Engineer: What is the target?

Analyst: It is an HU family DNA-binding protein from Acetobacteraceae. The site lies mostly on its strands and their connecting loops, with one helix at the edge.

Engineer: The target sequence is: MSKAFIAAVIQDSIDCTGVAANQAASDLMEAIIKELKREGGFTLPSFGTFTVKKTKARKALNPRTGEPVKVKAGKTVRFKASPNLKKAV

The starting design, an 88-residue helical minibinder, is: SSAIEREIDARVERLWDAIVALYEGGESPFEPAYQLEDLIEDAAEQNPEALRAVFRANPDRRRQTLALVRQEDPDEYDEIRRIFEGLD

The two are predicted to dock like this:
């Protein structure tokens, strides 16, 4: 689980208790969620950007077929990796 | 057409098939549209000649992709448009 991985990294990095590391990892996750709610996005420099996309139910045209379509309302969070992250992996 | 060109073309085609299927189901095509943007941005940086060849062979696909991005992810429209104009 990625939260446990983050907590382990924090514990090893600053030599804190496992309880403190788990709390720090939880606080980080909650802070990111709060930022996404407040700003609609969150950027990790040289890593990537999370963006909240909210759409209303709408009529659209399928650009390939020209067919009118009705698209349901939606909400999602996308992640766009930075060039640095793409090169590193 | 090179192996790289054929790979880019195949990926573009698969993403467009997914986009059409989602529209037909009344669902947002945002995720495959985003993947298509990412593919175009990566190819413009790493294989611009291959990207040019793929979209020159298929002017309808270029026009459809620009229309898709403008409709589904307008924040990225100017960047994708500039990439395509840079292939001219």
């Amino acid at each position: 689980m990625s939260k446990a991985f983050i907590a382990a990294v924090i514990q090893d990095s600053i030599d804190c208790t496992g309880v403190a590391a788990n709390q720090a990892a939880s606080d980080l996750m909650e802070a990111i969620i709060k930022e996404l709610k407040r700003e609609g996005g969150f950027t990790l420099p040289s890593f990537g950007t999370f963006t909240v996309k909210k759409t209303k139910a709408r009529k659209a045209l399928n650009p390939r077929t020209g067919e009118p379509v009705k698209v349901k309302a939606g909400k999602t969070v996308r992640f766009k990796a930075s060039p640095n992250l793409k090169k590193a992996v | 057409s090179s192996a790289i060109e054929r790979e880019i073309d195949a990926r573009v085609e698969r993403l467009w098939d997914a986009i059409v299927a989602l529209y037909e189901g009344g669902e947002s095509p945002f995720e495959p549209a985003y993947q298509l943007e990412d593919l175009i941005e990566d190819a413009a940086e790493q294989n611009p000649e291959a990207l040019r060849a793929v979209f020159r062979a298929n002017p309808d696909r270029r026009r459809q992709t620009l229309a898709l991005v403008r409709q589904e992810d307008p924040d990225e429209y100017d960047e994708i448009r500039r990439i395509f104009e840079g292939l001219d």

How do we judge mutations to it?

Analyst: Each trial is compared with the template, the best design so far. All structures and outcomes are computed predictions, with no assay behind them.

Engineer: Does Y to Q at position 34, in the binder's second helix, compromise recognition of the target?

Analyst: No, predicted recognition improves, and this becomes the template. Y34 packs against target R78 and K80. Glutamine keeps the R78 contact and hydrogen bonds to the backbone of target F79, while binder E31 and Q64 gain hydrogen bonds to target T76 and R64. These polar contacts may account for the gain in this background.

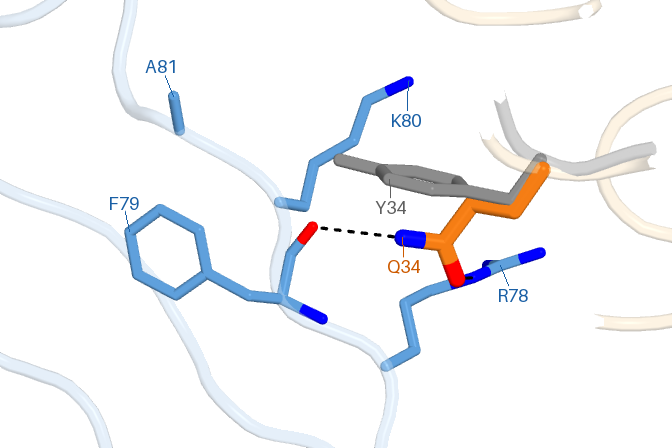
Y to Q at binder position 34, with the old side chain gray, the new one orange and target R78, F79, K80 and A81 blue. Only one of the repeated predictions is pictured each time, with dashes for its possible hydrogen bonds; only those that persist from model to model count as bonds in the text.

Engineer: Is the variant with D to Y at position 75, in the fifth helix, worse at binding than the template?

Analyst: Yes, it is predicted to be worse, so D75 stays. Aspartate forms a salt bridge with target K53, whereas tyrosine only grazes K53 and R78. Binder E31 also loses its bond to target T76. A bulky, neutral ring is probably a poor substitute for an acid beside two positive side chains.

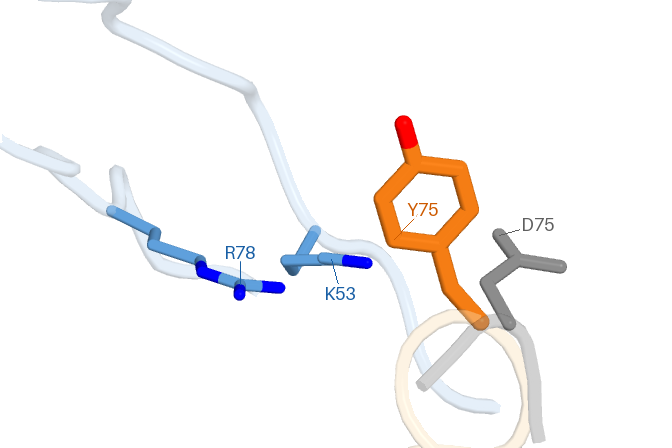
D to Y at binder position 75, with target K53 and R78.

Engineer: With S to P at position 28 and Q to E at position 46, does the binder retain less affinity?

Analyst: No, it is predicted to hold more, and both mutations carry forward. In the loop after the first helix, S28 hardly reaches the target, but proline packs against target V71 and may stiffen the loop. Position 46, in the second helix, has no lasting contact either way. Binder F30 shifts from target K53 to T55, binder D17 gains a salt bridge with target R64, and the new bonds from binder E31 and Q64 disappear. Neither mutation can take the credit alone.

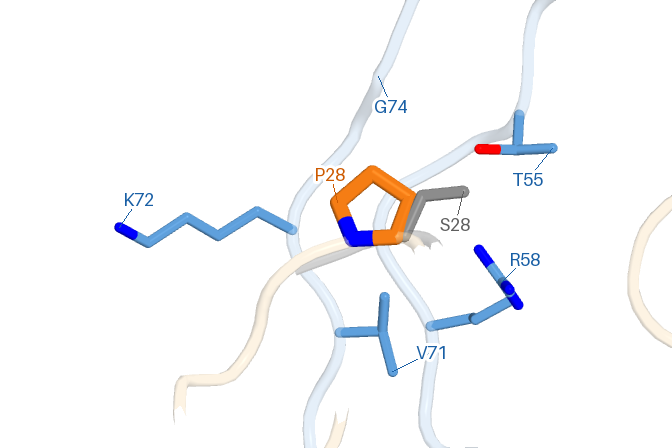
S to P at binder position 28, with target T55, R58, V71, K72 and G74.

Engineer: Assess whether Q to Y at position 34, restoring the original residue, damages binding.

Analyst: It doesn't; predicted binding improves, and Y34 returns to the template. Glutamine here only packs on target R78, without its earlier backbone bond. Tyrosine lies against both K53 and R78, whose long side chains suit an aromatic ring, although binder E76 loses a salt bridge to R78. Since each direction of this swap has won, the preference seems to depend on the rest of the binder.

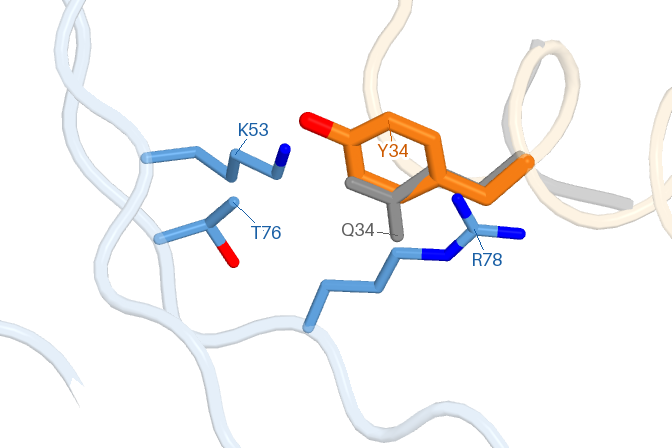
Q to Y at binder position 34, with target K53, T76 and R78.

Engineer: Characterise the binding outcome of P to I at position 28.

Analyst: Predicted binding is essentially unchanged, and we keep proline. Both residues pack against target V71. Binder E13 and Q64 gain polar contacts with target R64, while binder E27 stops packing on target K72. A nonpolar contact with V71 may matter more than proline's rigidity.

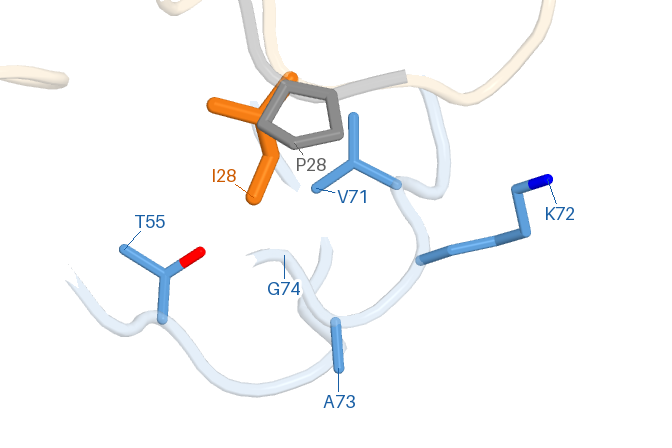
P to I at binder position 28, with target T55, V71, K72, A73 and G74.

Engineer: How does Q to M at position 71, in the fourth helix, affect the bound state?

Analyst: The modelled bound state is about as stable, so Q71 remains. Glutamine hydrogen bonds to the backbone of target L61. Methionine cannot make that bond and instead rests on target R58 and A60. Binder V20, E24 and Y34 also pick up contacts, with no net benefit.

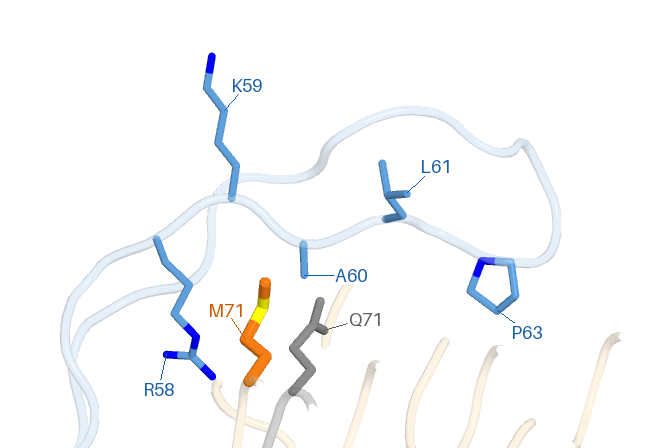
Q to M at binder position 71, with target R58, K59, A60, L61 and P63.

Engineer: Does F to Y at position 30, in the second helix, compromise recognition?

Analyst: No, predicted recognition is unaffected, and the template keeps F30. Both rings lie across target T55, G74, K75 and T76. Tyrosine adds hydrogen bonds to T55 and the backbone of G74 and K75. Those may merely repay the cost of taking its hydroxyl out of water.

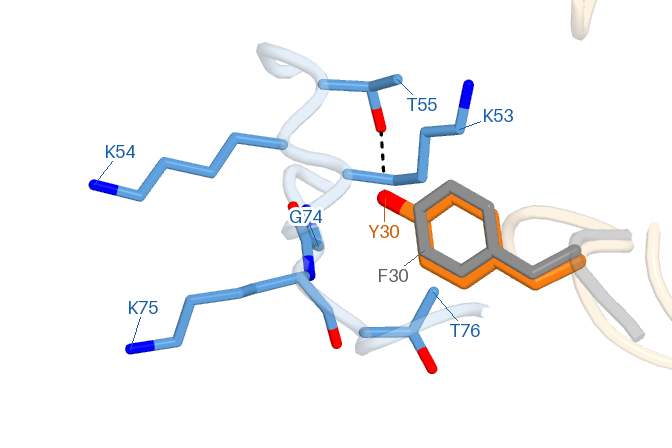
F to Y at binder position 30, with target K53, K54, T55, G74, K75 and T76.

Engineer: Is the variant with Q to Y at position 71 a worse binder than the template?

Analyst: No, they're predicted to be comparable, and glutamine stays. Tyrosine gives up the bond to the backbone of target L61 and finds no stable contact to replace it. Together with the methionine result, this suggests that position 71 contributes little.

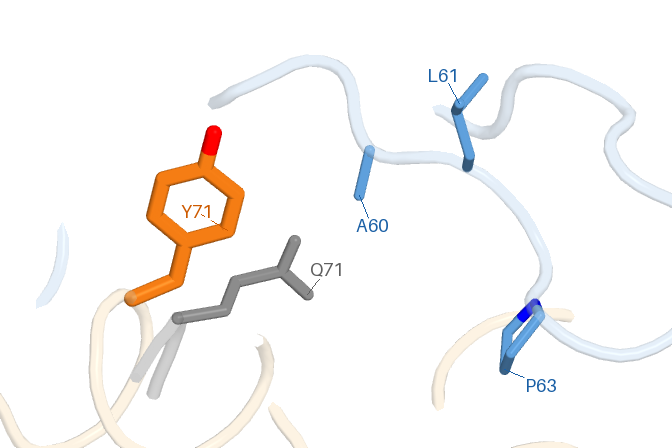
Q to Y at binder position 71, with target A60, L61 and P63.

Engineer: Does Q to R at position 64, also in the fourth helix, leave less affinity?

Analyst: No, predicted affinity is about the same, and we keep Q64. Either side chain packs against target P63 and R64. The preserved packing may be why an extra positive charge is tolerated next to the target's arginine.

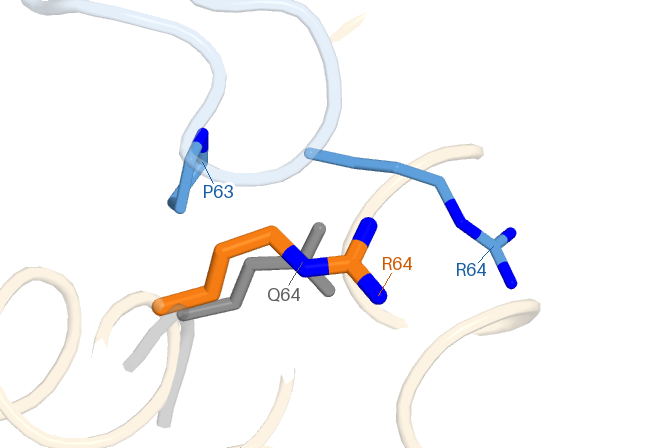
Q to R at binder position 64, with target P63 and R64.

Engineer: Assess whether A to N at position 67 and E to N at position 72, both in that helix, damage binding.

Analyst: They don't; predicted binding holds steady, and neither is adopted. Binder A67 only brushes target P63, and asparagine there makes no lasting contact. At binder position 72, a salt bridge with target R58 becomes a hydrogen bond, which may be an adequate replacement. Elsewhere, binder E24 and Y34 gain contacts while E27 and Q71 each lose one.

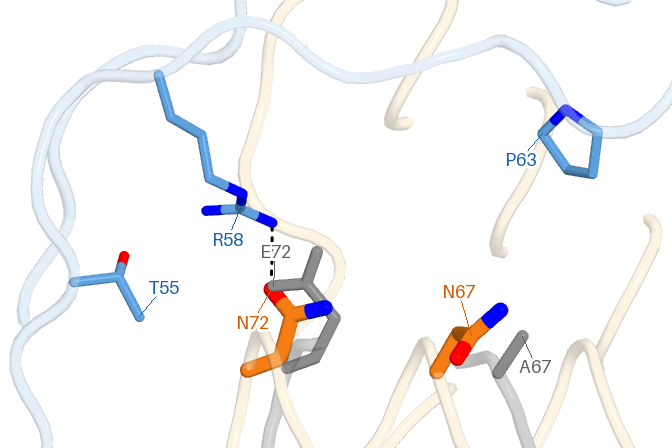
A to N at binder position 67 and E to N at position 72, with target T55, R58 and P63.

Engineer: Characterise the binding outcome of E to A at loop position 27.

Analyst: Binding is predicted to be much the same, and E27 stays. Glutamate packs on target K72 and forms a salt bridge with it, while alanine just skims target V71. That charge pair seems dispensable, perhaps because water competes well for charges on loops.

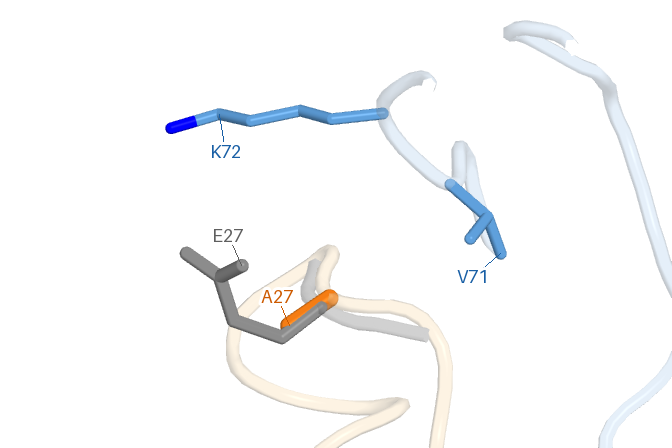
E to A at binder position 27, with target V71 and K72.

Engineer: What happens to the bound state with W to I at position 16, L to D at position 22 and R to L at position 61?

Analyst: It is predicted to be stabilised, and all three mutations join the template. In the first helix, W16 packs on target P63, whereas the smaller isoleucine packs on target R64. Binder V20 moves from R64 onto target N62 and P63, and binder E13 gains a salt bridge with R64, though binder E27 loses its packing on target K72.

Position 22 has no lasting target contact as either residue, and binder position 61, in the fourth helix, only grazes target R64 before and after. Both mutations make the binder more negative, which may suit this basic surface. The first helix may also fit better, but the three effects cannot be separated.

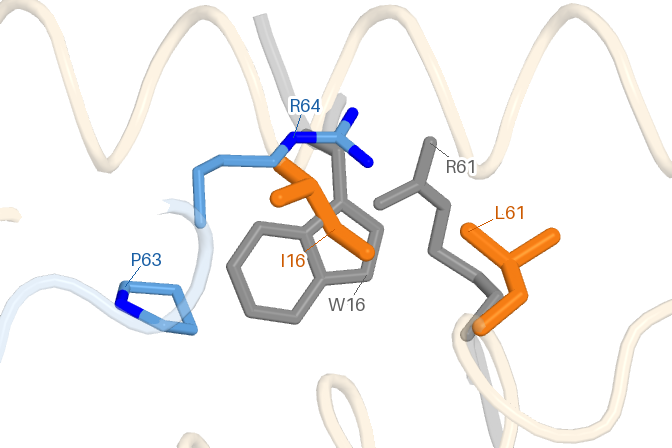
W to I at binder position 16 and R to L at position 61, with target P63 and R64.

Engineer: Does E to M at position 13, in the first helix, compromise recognition?

Analyst: No, predicted recognition is about level, and E13 is retained. Its salt bridge and backbone hydrogen bond with target R64 give way to a glancing contact from methionine. Binder D17 also pairs with that arginine and may cover the loss.

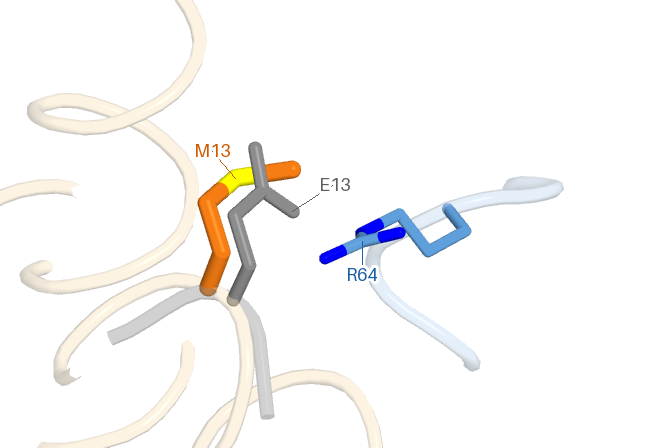
E to M at binder position 13, with target R64.

Engineer: Is the variant with E to K at position 76, in the fifth helix, worse at binding?

Analyst: Yes, the prediction is worse, so we keep E76. Glutamate forms a salt bridge with target K80, while lysine finds no steady partner. Binder E79 also loses its bridge to K80, although binder D38 gains one. Reversing a charge so near the target's lysine probably introduces repulsion.

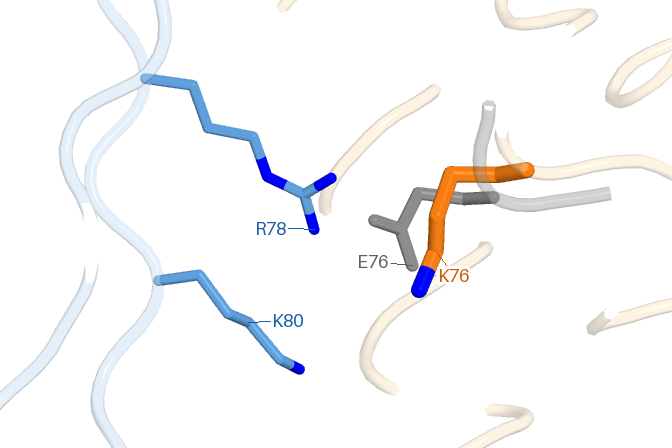
E to K at binder position 76, with target R78 and K80.

Engineer: Does the variant with D to E at position 17, in the first helix, retain less affinity?

Analyst: No, it is expected to retain about the same, and D17 stays. The longer acid keeps the charge but trades the salt bridge with target R64 for a faint contact. As at binder position 13, one bridge to this arginine appears expendable.

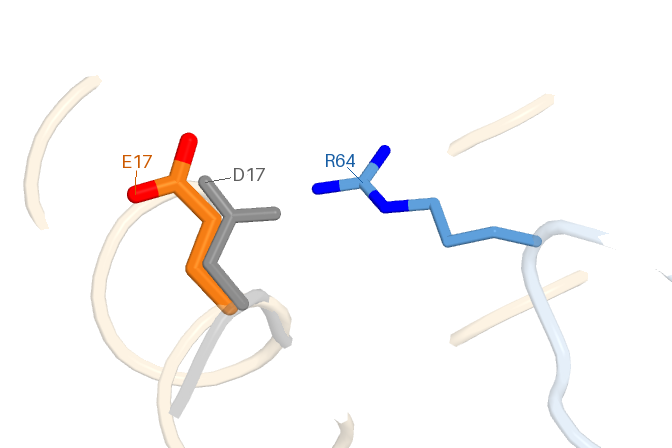
D to E at binder position 17, with target R64.

Engineer: Assess whether Y to F at position 34 and E to R at position 79 damage binding.

Analyst: They don't; modelled binding is stable, and the template stands. Phenylalanine keeps the packing on target K53 and R78 and adds T76, so the hydroxyl looks optional. In the fifth helix, R79 puts a like charge beside target K80, and both binder positions 76 and 79 lose their bridges to it. The contacts don't explain why this is tolerated. The mutations might offset each other, or those bridges may matter less than the previous charge reversal implies.

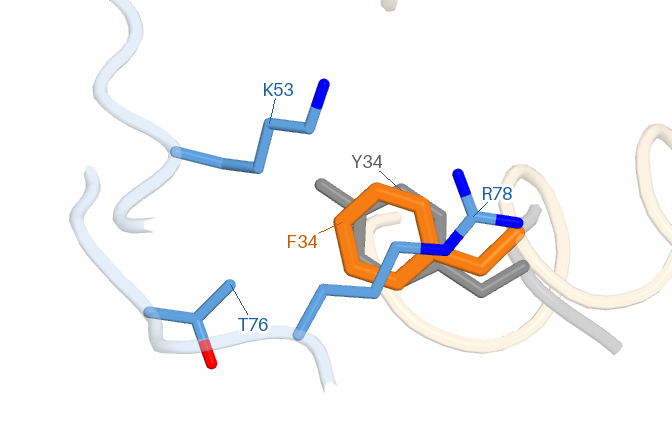
Y to F at binder position 34, with target K53, T76 and R78.

Engineer: Characterise the binding outcome of G to E at position 26 with L to M at position 61.

Analyst: Predicted binding hardly changes, and neither mutation carries forward. Loop position 26 keeps its backbone-to-backbone hydrogen bond with target K72, a bond that needs no particular side chain, and glutamate adds packing on target K70. At binder position 61, methionine loses leucine's marginal contact with target R64.

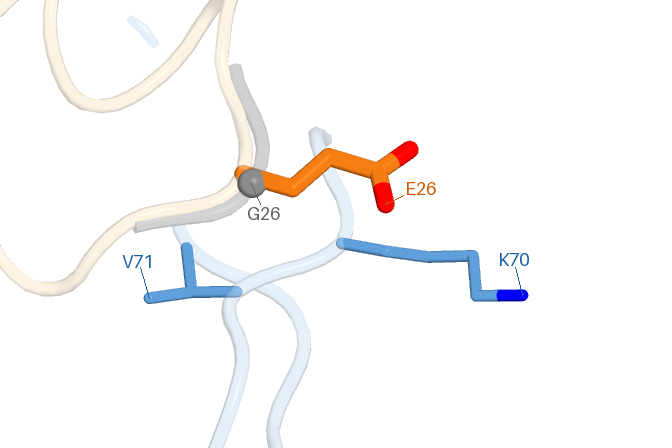
G to E at binder position 26, with target K70 and V71.

Engineer: Which design is best overall?

Analyst: It is the template from the trial at positions 16, 22 and 61. It is predicted to bind far better than the start, with a confidently modelled interface, and differs by I16, D22, P28, E46 and L61.

Its sequence is: SSAIEREIDARVERLIDAIVADYEGGEPPFEPAYQLEDLIEDAAEENPEALRAVFRANPDLRRQTLALVRQEDPDEYDEIRRIFEGLD

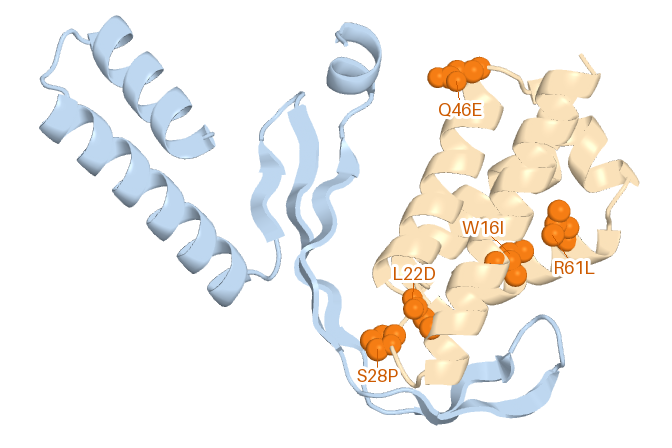
The whole final complex, with the target pale blue, the binder pale orange and side chains that differ from the start as orange spheres.

Engineer: What does this target want from a binder?

Analyst: The predictions favor nonpolar packing combined with acidic side chains. Binder I16, V20, Y23 and L68 cover the target's N62 to R64 stretch, though of these only position 16 is varied. Position 28 takes proline or isoleucine against target V71, beside the backbone bond from position 26. Either F or Y at position 30 covers target T55 and G74 to T76, and in the later templates an aromatic ring at position 34 suits target K53 and R78.

Among the binder's acids, E13 and D17 face target R64; E37, D38 and D73 face R78; E41, E76 and E79 face K80; and D42 faces K86. Several individual salt bridges appear dispensable, and extra hydrogen bonds do not guarantee a gain. The predictions favor keeping acids at binder positions 75 and 76, avoiding tyrosine at the first and lysine at the second.